A binder for this site has to cover an exposed sheet of aromatic and aliphatic side chains while also accommodating the charged and polar groups around it. The target is an AsnC/Lrp ligand binding domain-containing transcription regulator from unclassified Candidatus Omnitrophota, and the binder is a helical minibinder of 79 residues. Every structure and outcome here is computed, and none comes from measurement.

Target sequence: MPKAFIMIDVEPGRESGVEEAVRKIAGVKMVYQVTGEHDLIAFIDAEPYEEFANILSSIRRLPGVRDTDSNLVL

Starting design: DAAMRRTMLRMFQRFLRRHGIDPERKDGSIIKLSAEILILPKIYALEQGDEEILAIVEEARDNRLSASQIDRILAILRQ

In silico complex, binder last:
């Protein structure tokens, strides 16, 4: 039952490209652009935990992703 | 789902503070903010099927976000 909210920081000007790439990753249910400290919020619903870890790694490797902050639903 | 609710409450409170909104304020001040402040509650409501929160999000989309809408969402999440 690994569900998580991922806050994503993106290089200025790459927000829409990263958003599109994140949306295509299997297990990502929703992604939105936001304002404030972070640039995108994604909601992940993946089983098992190994699949969640793979999704997070994939996001972190996308060109333009500067940082991520994972908030696991416990 | 209590785990999802607690997670969302914590995240929403942090998000509000980042936008200069004290989630524990008691004065009921009117706040003129964009409806994007409610993005976390929107995601939660869609995932959990919480029609009450979703209706509040819809209200904010049609009008400017108000302190009462934030407080109503917080009250629901605190249950």
């Amino acid at each position: 039952m690994p569900k998580a909210f991922i806050m994503i920081d993106v290089e200025p000007g790459r927000e829409s490209g990263v958003e599109e790439a994140v949306r295509k990753i299997a297990g990502v249910k929703m992604v939105y652009q936001v304002t404030g400290e972070h640039d995108l919020i994604a909601f992940i619903d993946a089983e098992p935990y190994e699949e969640f870890a793979n999704i997070l790694s994939s996001i972190r490797r996308l060109p333009g992703v500067r940082d991520t902050d994972s908030n696991l639903v416990l | 789902d209590a785990a999802m609710r607690r997670t969302m409450l914590r995240m929403f409170q942090r998000f509000l503070r980042r936008h200069g909104i004290d989630p524990e304020r008691k004065d009921g001040s009117i706040i003129k903010l964009s409806a994007e402040i409610l993005i976390l509650p929107k995601i939660y409501a869609l995932e959990q099927g919480d029609e009450e929160i979703l209706a509040i999000v819809e209200e904010a989309r049609d009008n400017r976000l108000s302190a009462s809408q934030i407080d109503r969402i917080l009250a629901i999440l605190r249950q």

All changes are made to the binder. Each mutant is built on and compared with the current lead, initially the starting design, and its changes carry forward only if it comes out ahead.

## Mutant 1

Q: What does serine in place of Ala35, in helix 2, do?

A: Predicted binding is about the same, so alanine stays. Neither residue touches the target steadily. Elsewhere, binder Leu40, Ile43 and Glu47 lose contact with target Met7, Phe43 and Lys3, respectively, at no apparent cost.

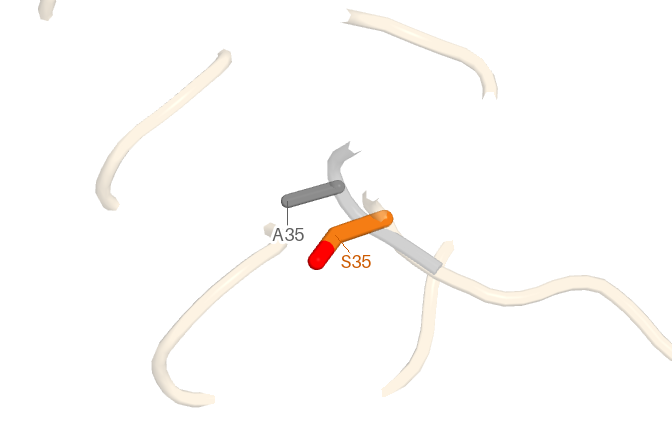
Serine in place of Ala35, with old side chain gray and new orange; target residues, blue in other close-ups, are too distant to draw. Here and below, any dashes link polar atoms that lie close in one sampled model; the description keeps to bonds found in a majority of the models.

## Mutant 2

Q: How does alanine in place of Leu40, in helix 2, fare?

A: It comes out far behind in the prediction. Leucine rests against target Met7 and Ile41, while the mutant has no reliable binding arrangement. A methyl group is probably too short to fill this nonpolar space.

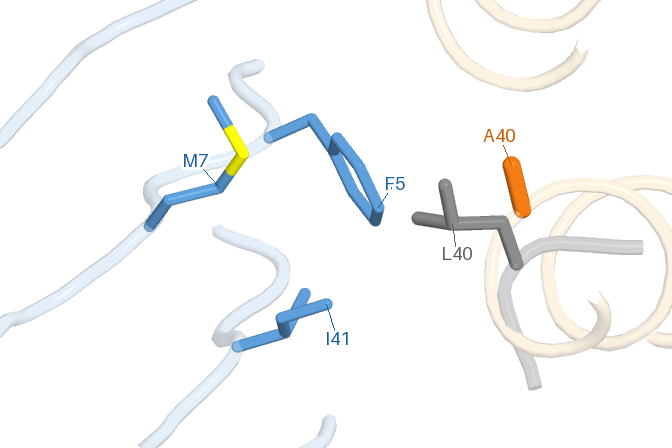
Alanine in place of Leu40, beside target Phe5, Met7 and Ile41.

## Mutant 3

Q: What follows from tyrosine in place of Phe15, in helix 1?

A: The prediction is essentially level, and phenylalanine remains. Either ring only grazes target Thr35, so the added hydroxyl seems to find no useful partner in this arrangement.

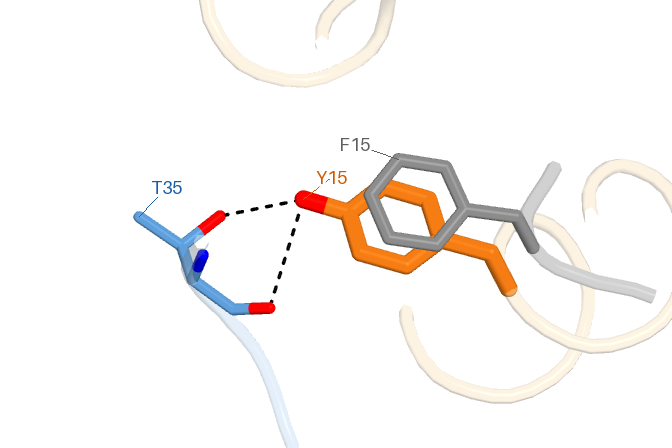
Tyrosine in place of Phe15, near target Thr35.

## Mutant 4

Q: What happens with phenylalanine in place of Leu46, in helix 2?

A: Predicted binding is weaker. Leucine lies against target Met30, and the mutant cannot be placed with confidence. Both side chains are hydrophobic, which suggests that shape matters here.

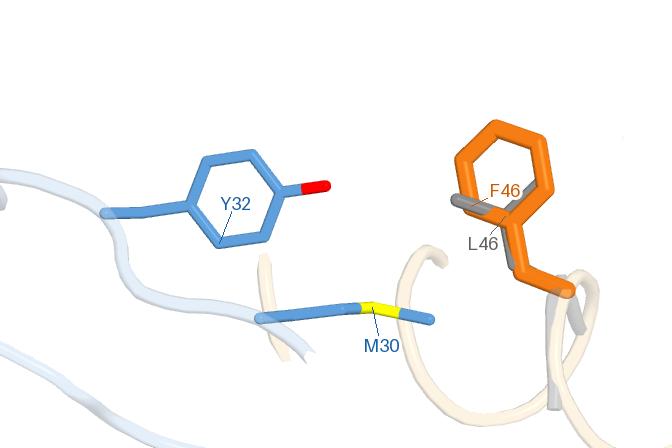
Phenylalanine in place of Leu46, beside target Met30 and Tyr32.

## Mutant 5

Q: How do arginine in place of Met11, leucine in place of Ile39 and valine in place of Leu46 fare together?

A: The mutant falls behind in the prediction. In the current lead, Met11 covers target Phe5 and Asn71, Ile39 meets target Tyr32 and Val34, and Leu46 meets target Met30. The new contacts are uncertain. Burying a charge or reshaping the nonpolar packing could each be responsible.

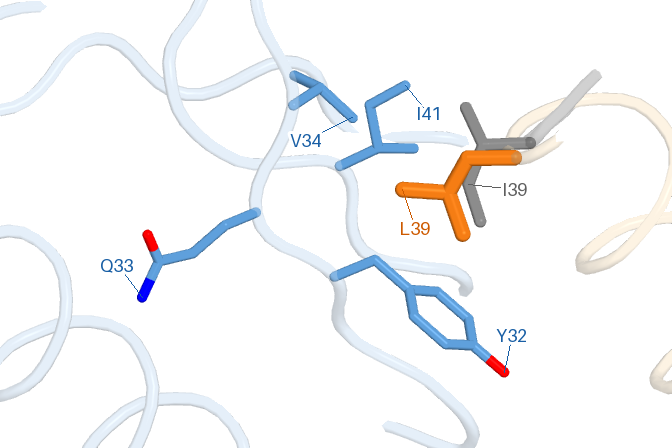
Leucine in place of Ile39, overlaid on the earlier design's pose, near target Tyr32, Val34 and Ile41.

## Mutant 6

Q: What about phenylalanine in place of both Leu46 and Glu47, in helix 2?

A: The pair weakens predicted binding, and no dependable pose emerges. Binder Glu47 forms salt bridges with target Lys3 and Lys29, which an uncharged ring cannot keep. However, the Leu46 change is unfavorable alone, so the cost of losing glutamate is unclear.

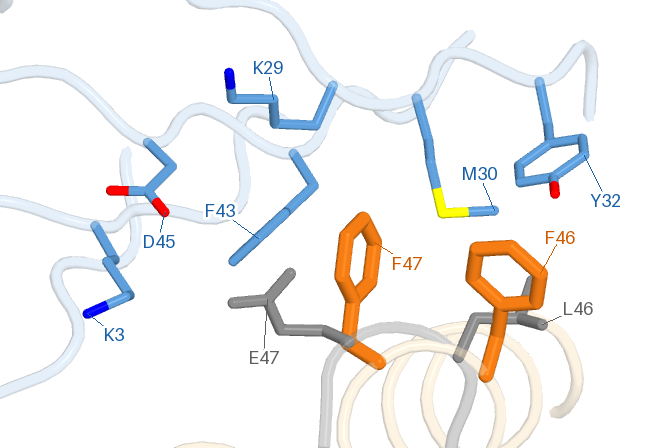
Phenylalanine in place of Leu46 and Glu47, near target Lys3, Lys29, Met30 and Phe43.

## Mutant 7

Q: What is the effect of glutamate in place of Met4, in helix 1?

A: This mutant comes out behind in the prediction. Methionine nestles among target Phe5, Phe43 and Val73, whereas glutamate's placement is unresolved. A carboxylate would probably give up water here with little in return.

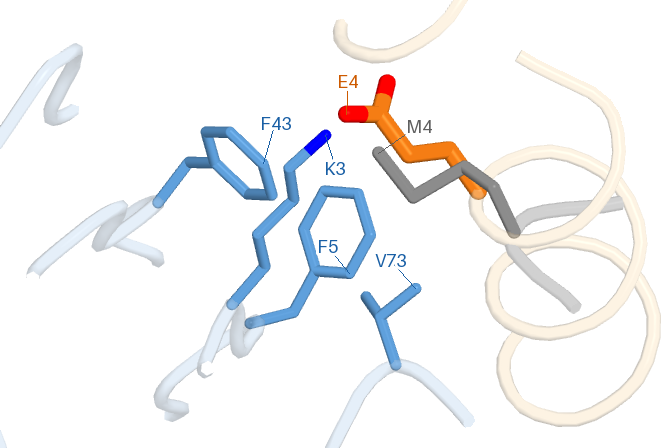
Glutamate in place of Met4, near target Lys3, Phe5, Phe43 and Val73.

## Mutant 8

Q: What comes of leucine in place of both Arg14 and Lys42, plus tyrosine in place of Ile43?

A: Predicted binding is much weaker, with no trustworthy model of the complex. Binder Arg14 and Lys42 only brush target Asn71 and Tyr32, respectively, but Ile43 sits amid target Phe5, Met30, Tyr32 and Phe43. Tyrosine may crowd that cluster, though its effect is not isolated.

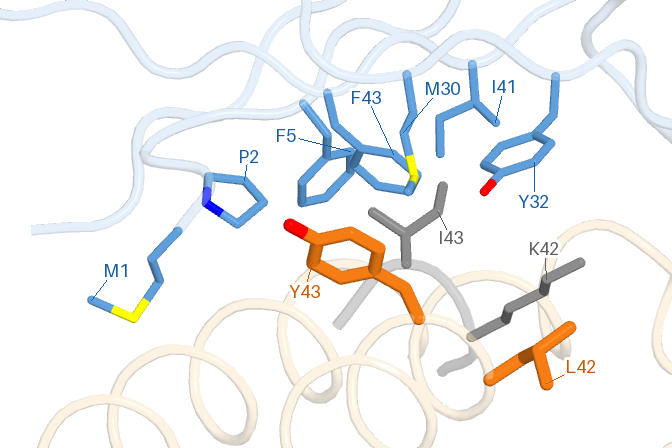
Tyrosine in place of Ile43 and leucine in place of Lys42, near target Phe5, Met30, Tyr32 and Phe43.

## Mutant 9

Q: How does alanine in place of Thr7, in helix 1, compare?

A: It trails the current lead in the prediction. Threonine touches target Phe5 and Val73. The smaller alanine plausibly leaves them less covered, although the mutant's position is uncertain.

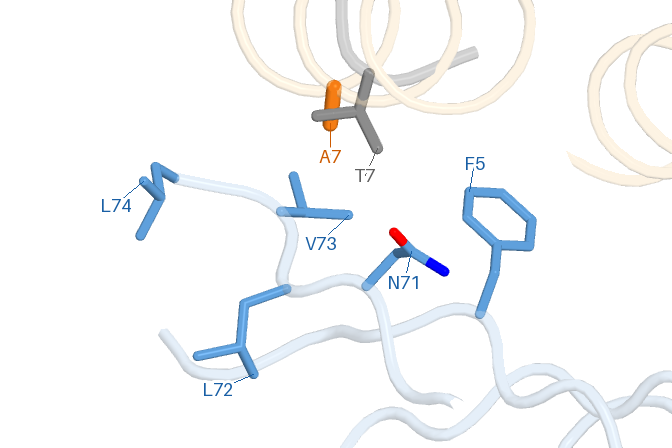
Alanine in place of Thr7, near target Phe5, Asn71 and Val73.

## Mutant 10

Q: What if helix 2 carries leucine in place of Ile39, glutamate in place of Ile43 and tryptophan in place of Glu47?

A: The prediction puts this mutant far behind and gives it no settled pose. The original isoleucines cover the target's hydrophobic sheet, while Glu47 pairs with target lysines. Moving negative charge from the rim into the nonpolar center is a likely penalty, but any of the changes may contribute.

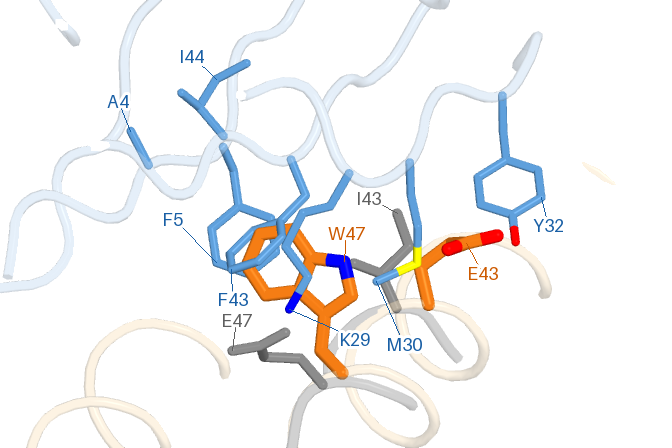
Tryptophan in place of Glu47 and glutamate in place of Ile43, overlaid on the earlier design's pose, near target Phe5, Lys29 and Phe43.

## Mutant 11

Q: What do methionine in place of Leu40 and valine in place of Ile43 do?

A: Together they make predicted binding weaker. Binder Leu40 reaches target Met7 and Ile41, and Ile43 fills the neighboring aromatic cluster. The new contacts cannot be assigned, but staying hydrophobic appears insufficient when one side chain becomes more flexible and the other shorter.

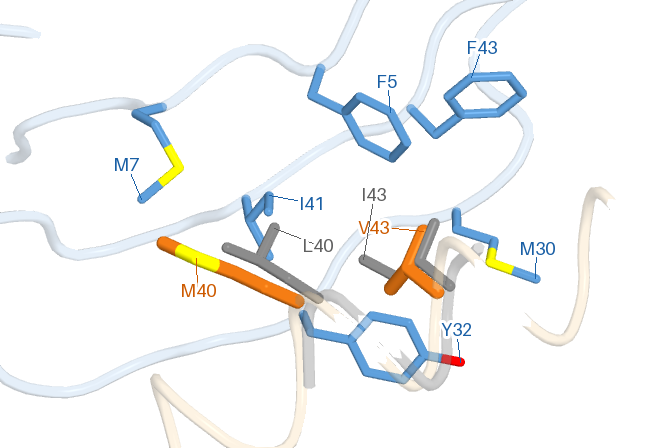
Valine in place of Ile43 and methionine in place of Leu40, near target Phe5, Met7, Ile41 and Phe43.

## Mutant 12

Q: How does arginine in place of Asp71, in helix 4, fare?

A: It comes out ahead in the prediction and becomes the current lead. Neither residue contacts the target steadily, so any effect seems indirect. Binder Phe15 gains packing against target Met7, while Ala35 now touches target Val34 and hydrogen-bonds through its backbone to target Thr35. Binder Arg18 and Leu40 lose packing against target Glu37 and Met7, respectively.

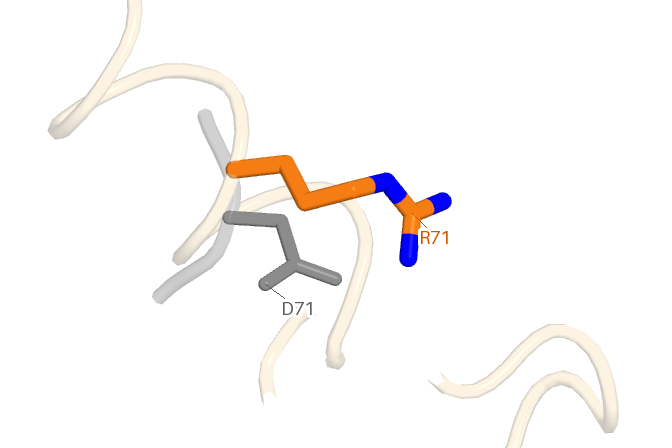
Arginine in place of Asp71, with no target residue near enough to draw.

## Mutant 13

Q: What results from asparagine in place of Ile39 with tyrosine in place of Ile43?

A: Predicted binding is far weaker. In the current lead, Ile39 lies on target Tyr32, Val34 and Ile41, next to the cluster around binder Ile43. The mutant has no clear docking position. A polar amide and a bulky phenol may both suit this surface poorly.

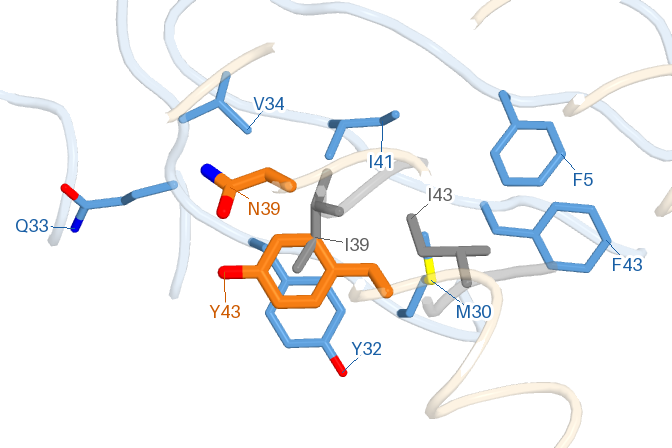
Asparagine in place of Ile39 and tyrosine in place of Ile43, near target Tyr32, Val34, Ile41 and Phe43.

## Mutant 14

Q: How do serine in place of Phe15, tyrosine in place of Ala35 and lysine in place of Glu36 compare?

A: They come out far behind in the prediction, leaving the pose in doubt. In the current lead, Phe15 touches target Met7 and His38, and Ala35 touches target Val34. Binder Glu36 follows the target loop, hydrogen-bonding to its backbone at Thr35, Glu37 and His38 despite the nearby negative charge of target Glu37. Lysine's side chain cannot accept hydrogen bonds, but the lost ring or the added bulk could also matter.

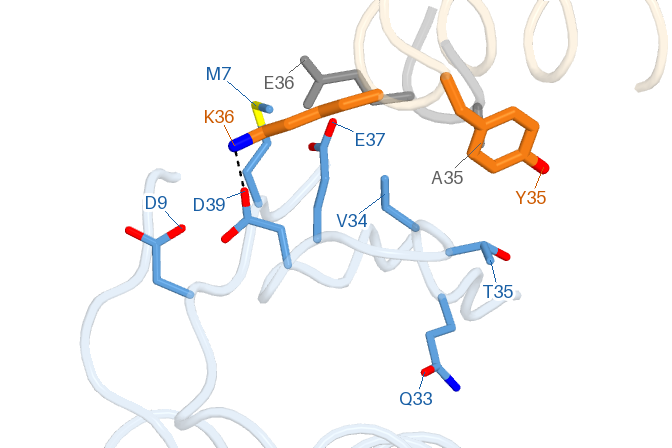
Lysine in place of Glu36 and tyrosine in place of Ala35, near target Val34, Thr35 and Glu37.

## Mutant 15

Q: What happens with asparagine in place of Arg10, tyrosine in place of Phe15 and serine in place of Ala35?

A: Predicted binding is stronger, and all three changes carry forward. Binder Tyr15 keeps the ring's packing and adds a hydrogen bond to target His38. Binder Ser35 retains the backbone bond to target Thr35 and adds hydrogen bonds to that residue. Binder Arg10 only skims target Asn71, and its replacement has no steady contact.

The hydroxyls plausibly help, although each is neutral alone in the starting design. Their combination, the Arg71 background or Asn10 could explain the difference.

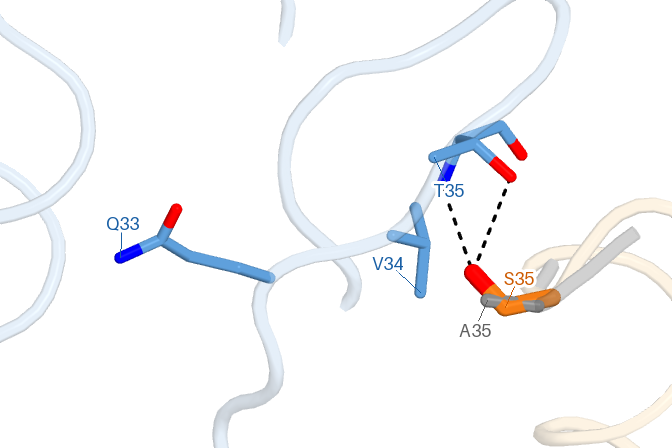
Serine in place of Ala35, beside target Gln33, Val34 and Thr35.

## Mutant 16

Q: What about tryptophan in place of Met11, valine in place of Ile39 and methionine in place of Lys42?

A: Much weaker predicted binding results, without a reliable pose. Binder Met11 fits against target Phe5, Met7 and Asn71, where rigid tryptophan may be too large. Valine may loosen the packing of binder Ile39 on target Tyr32, Val34 and Ile41. Binder Lys42 has only a glancing contact to lose, but the effects cannot be separated.

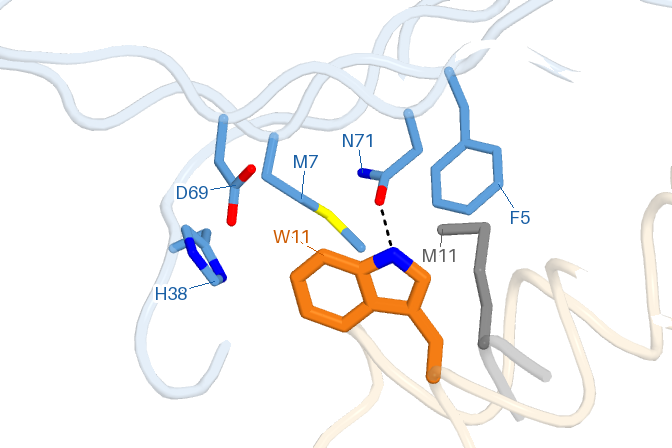
Tryptophan in place of Met11, near target Phe5, Met7, His38 and Asn71.

## Mutant 17

Q: What does glycine in place of both Glu59, in helix 3, and Ser68, in helix 4, do?

A: This mutant moves ahead in the prediction and becomes the current lead. Neither position touches the target steadily before or after, and binder Thr7 loses its contact with target Phe5. The contacts do not explain the gain.

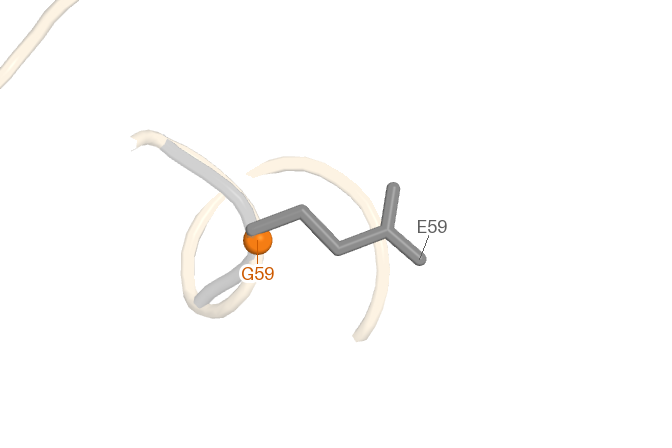
Glycine in place of Glu59, with no target residue within drawing distance.

## Mutant 18

Q: How do leucine in place of Met4, glutamate in place of Gln13 and alanine in place of Leu40 fare?

A: They come out behind in the prediction. Binder Leu4 keeps methionine's partners, and position 13 stays off the interface. Binder Ala40 only grazes target Phe5 and Ile41, where leucine packs against the latter.

Elsewhere, binder Met8 and Met11 lose packing on target Phe5 and Met7, respectively, and Tyr15 loses its hydrogen bond. New contacts, including a salt bridge from binder Asp1 to target Lys3, apparently do not compensate. Alanine is the likeliest cause, given its effect alone in mutant 2.

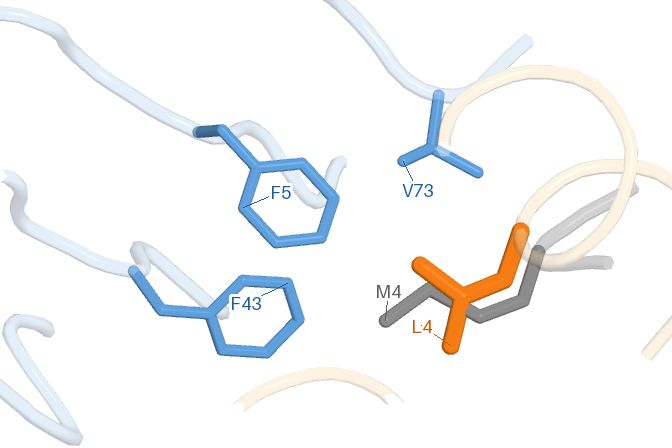
Leucine in place of Met4, beside target Phe5, Phe43 and Val73.

## The overall best design

Mutant 17 is the best design, far ahead of the start in the prediction. It carries Asn10, Tyr15, Ser35, Gly59, Gly68 and Arg71.

Final sequence: DAAMRRTMLNMFQRYLRRHGIDPERKDGSIIKLSSEILILPKIYALEQGDEEILAIVEGARDNRLSAGQIRRILAILRQ

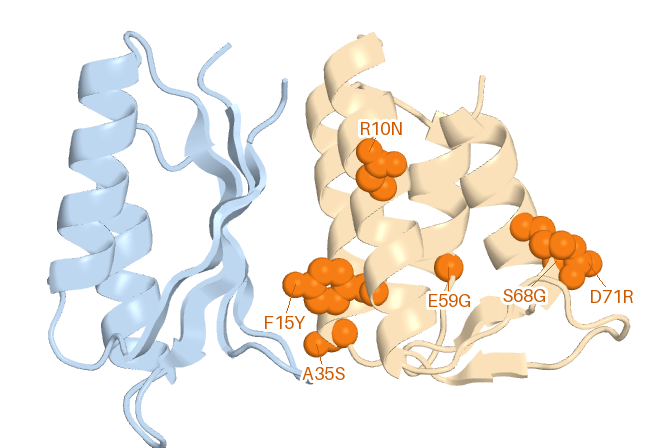
The final complex, with target pale blue, binder pale orange and side chains that differ from the start as orange spheres.

## What this target wants

The predictions favor closely fitted nonpolar side chains over the target's sheet. Binder Met4, Met8 and Met11 surround target Phe5, with Thr7 alongside, while binder Ile39, Leu40, Ile43 and Leu46 cover the surface around target Met30, Tyr32 and Ile41.

At the rim, they favor polar partners: binder Tyr15, Ser35 and Glu36 hydrogen-bond to the target loop, Arg18 pairs with target Glu37, and Glu47 pairs with target Lys3 and Lys29. Away from the interface, binder Arg71 and the glycine pair are favored for unclear reasons.

Single changes argue against alanine at binder positions 7 and 40, negative charge at 4 and phenylalanine at 46. Combined changes suggest, less firmly, avoiding charge or bulky rings at 11 and 43, replacement of Ile39, and charge reversal at 36.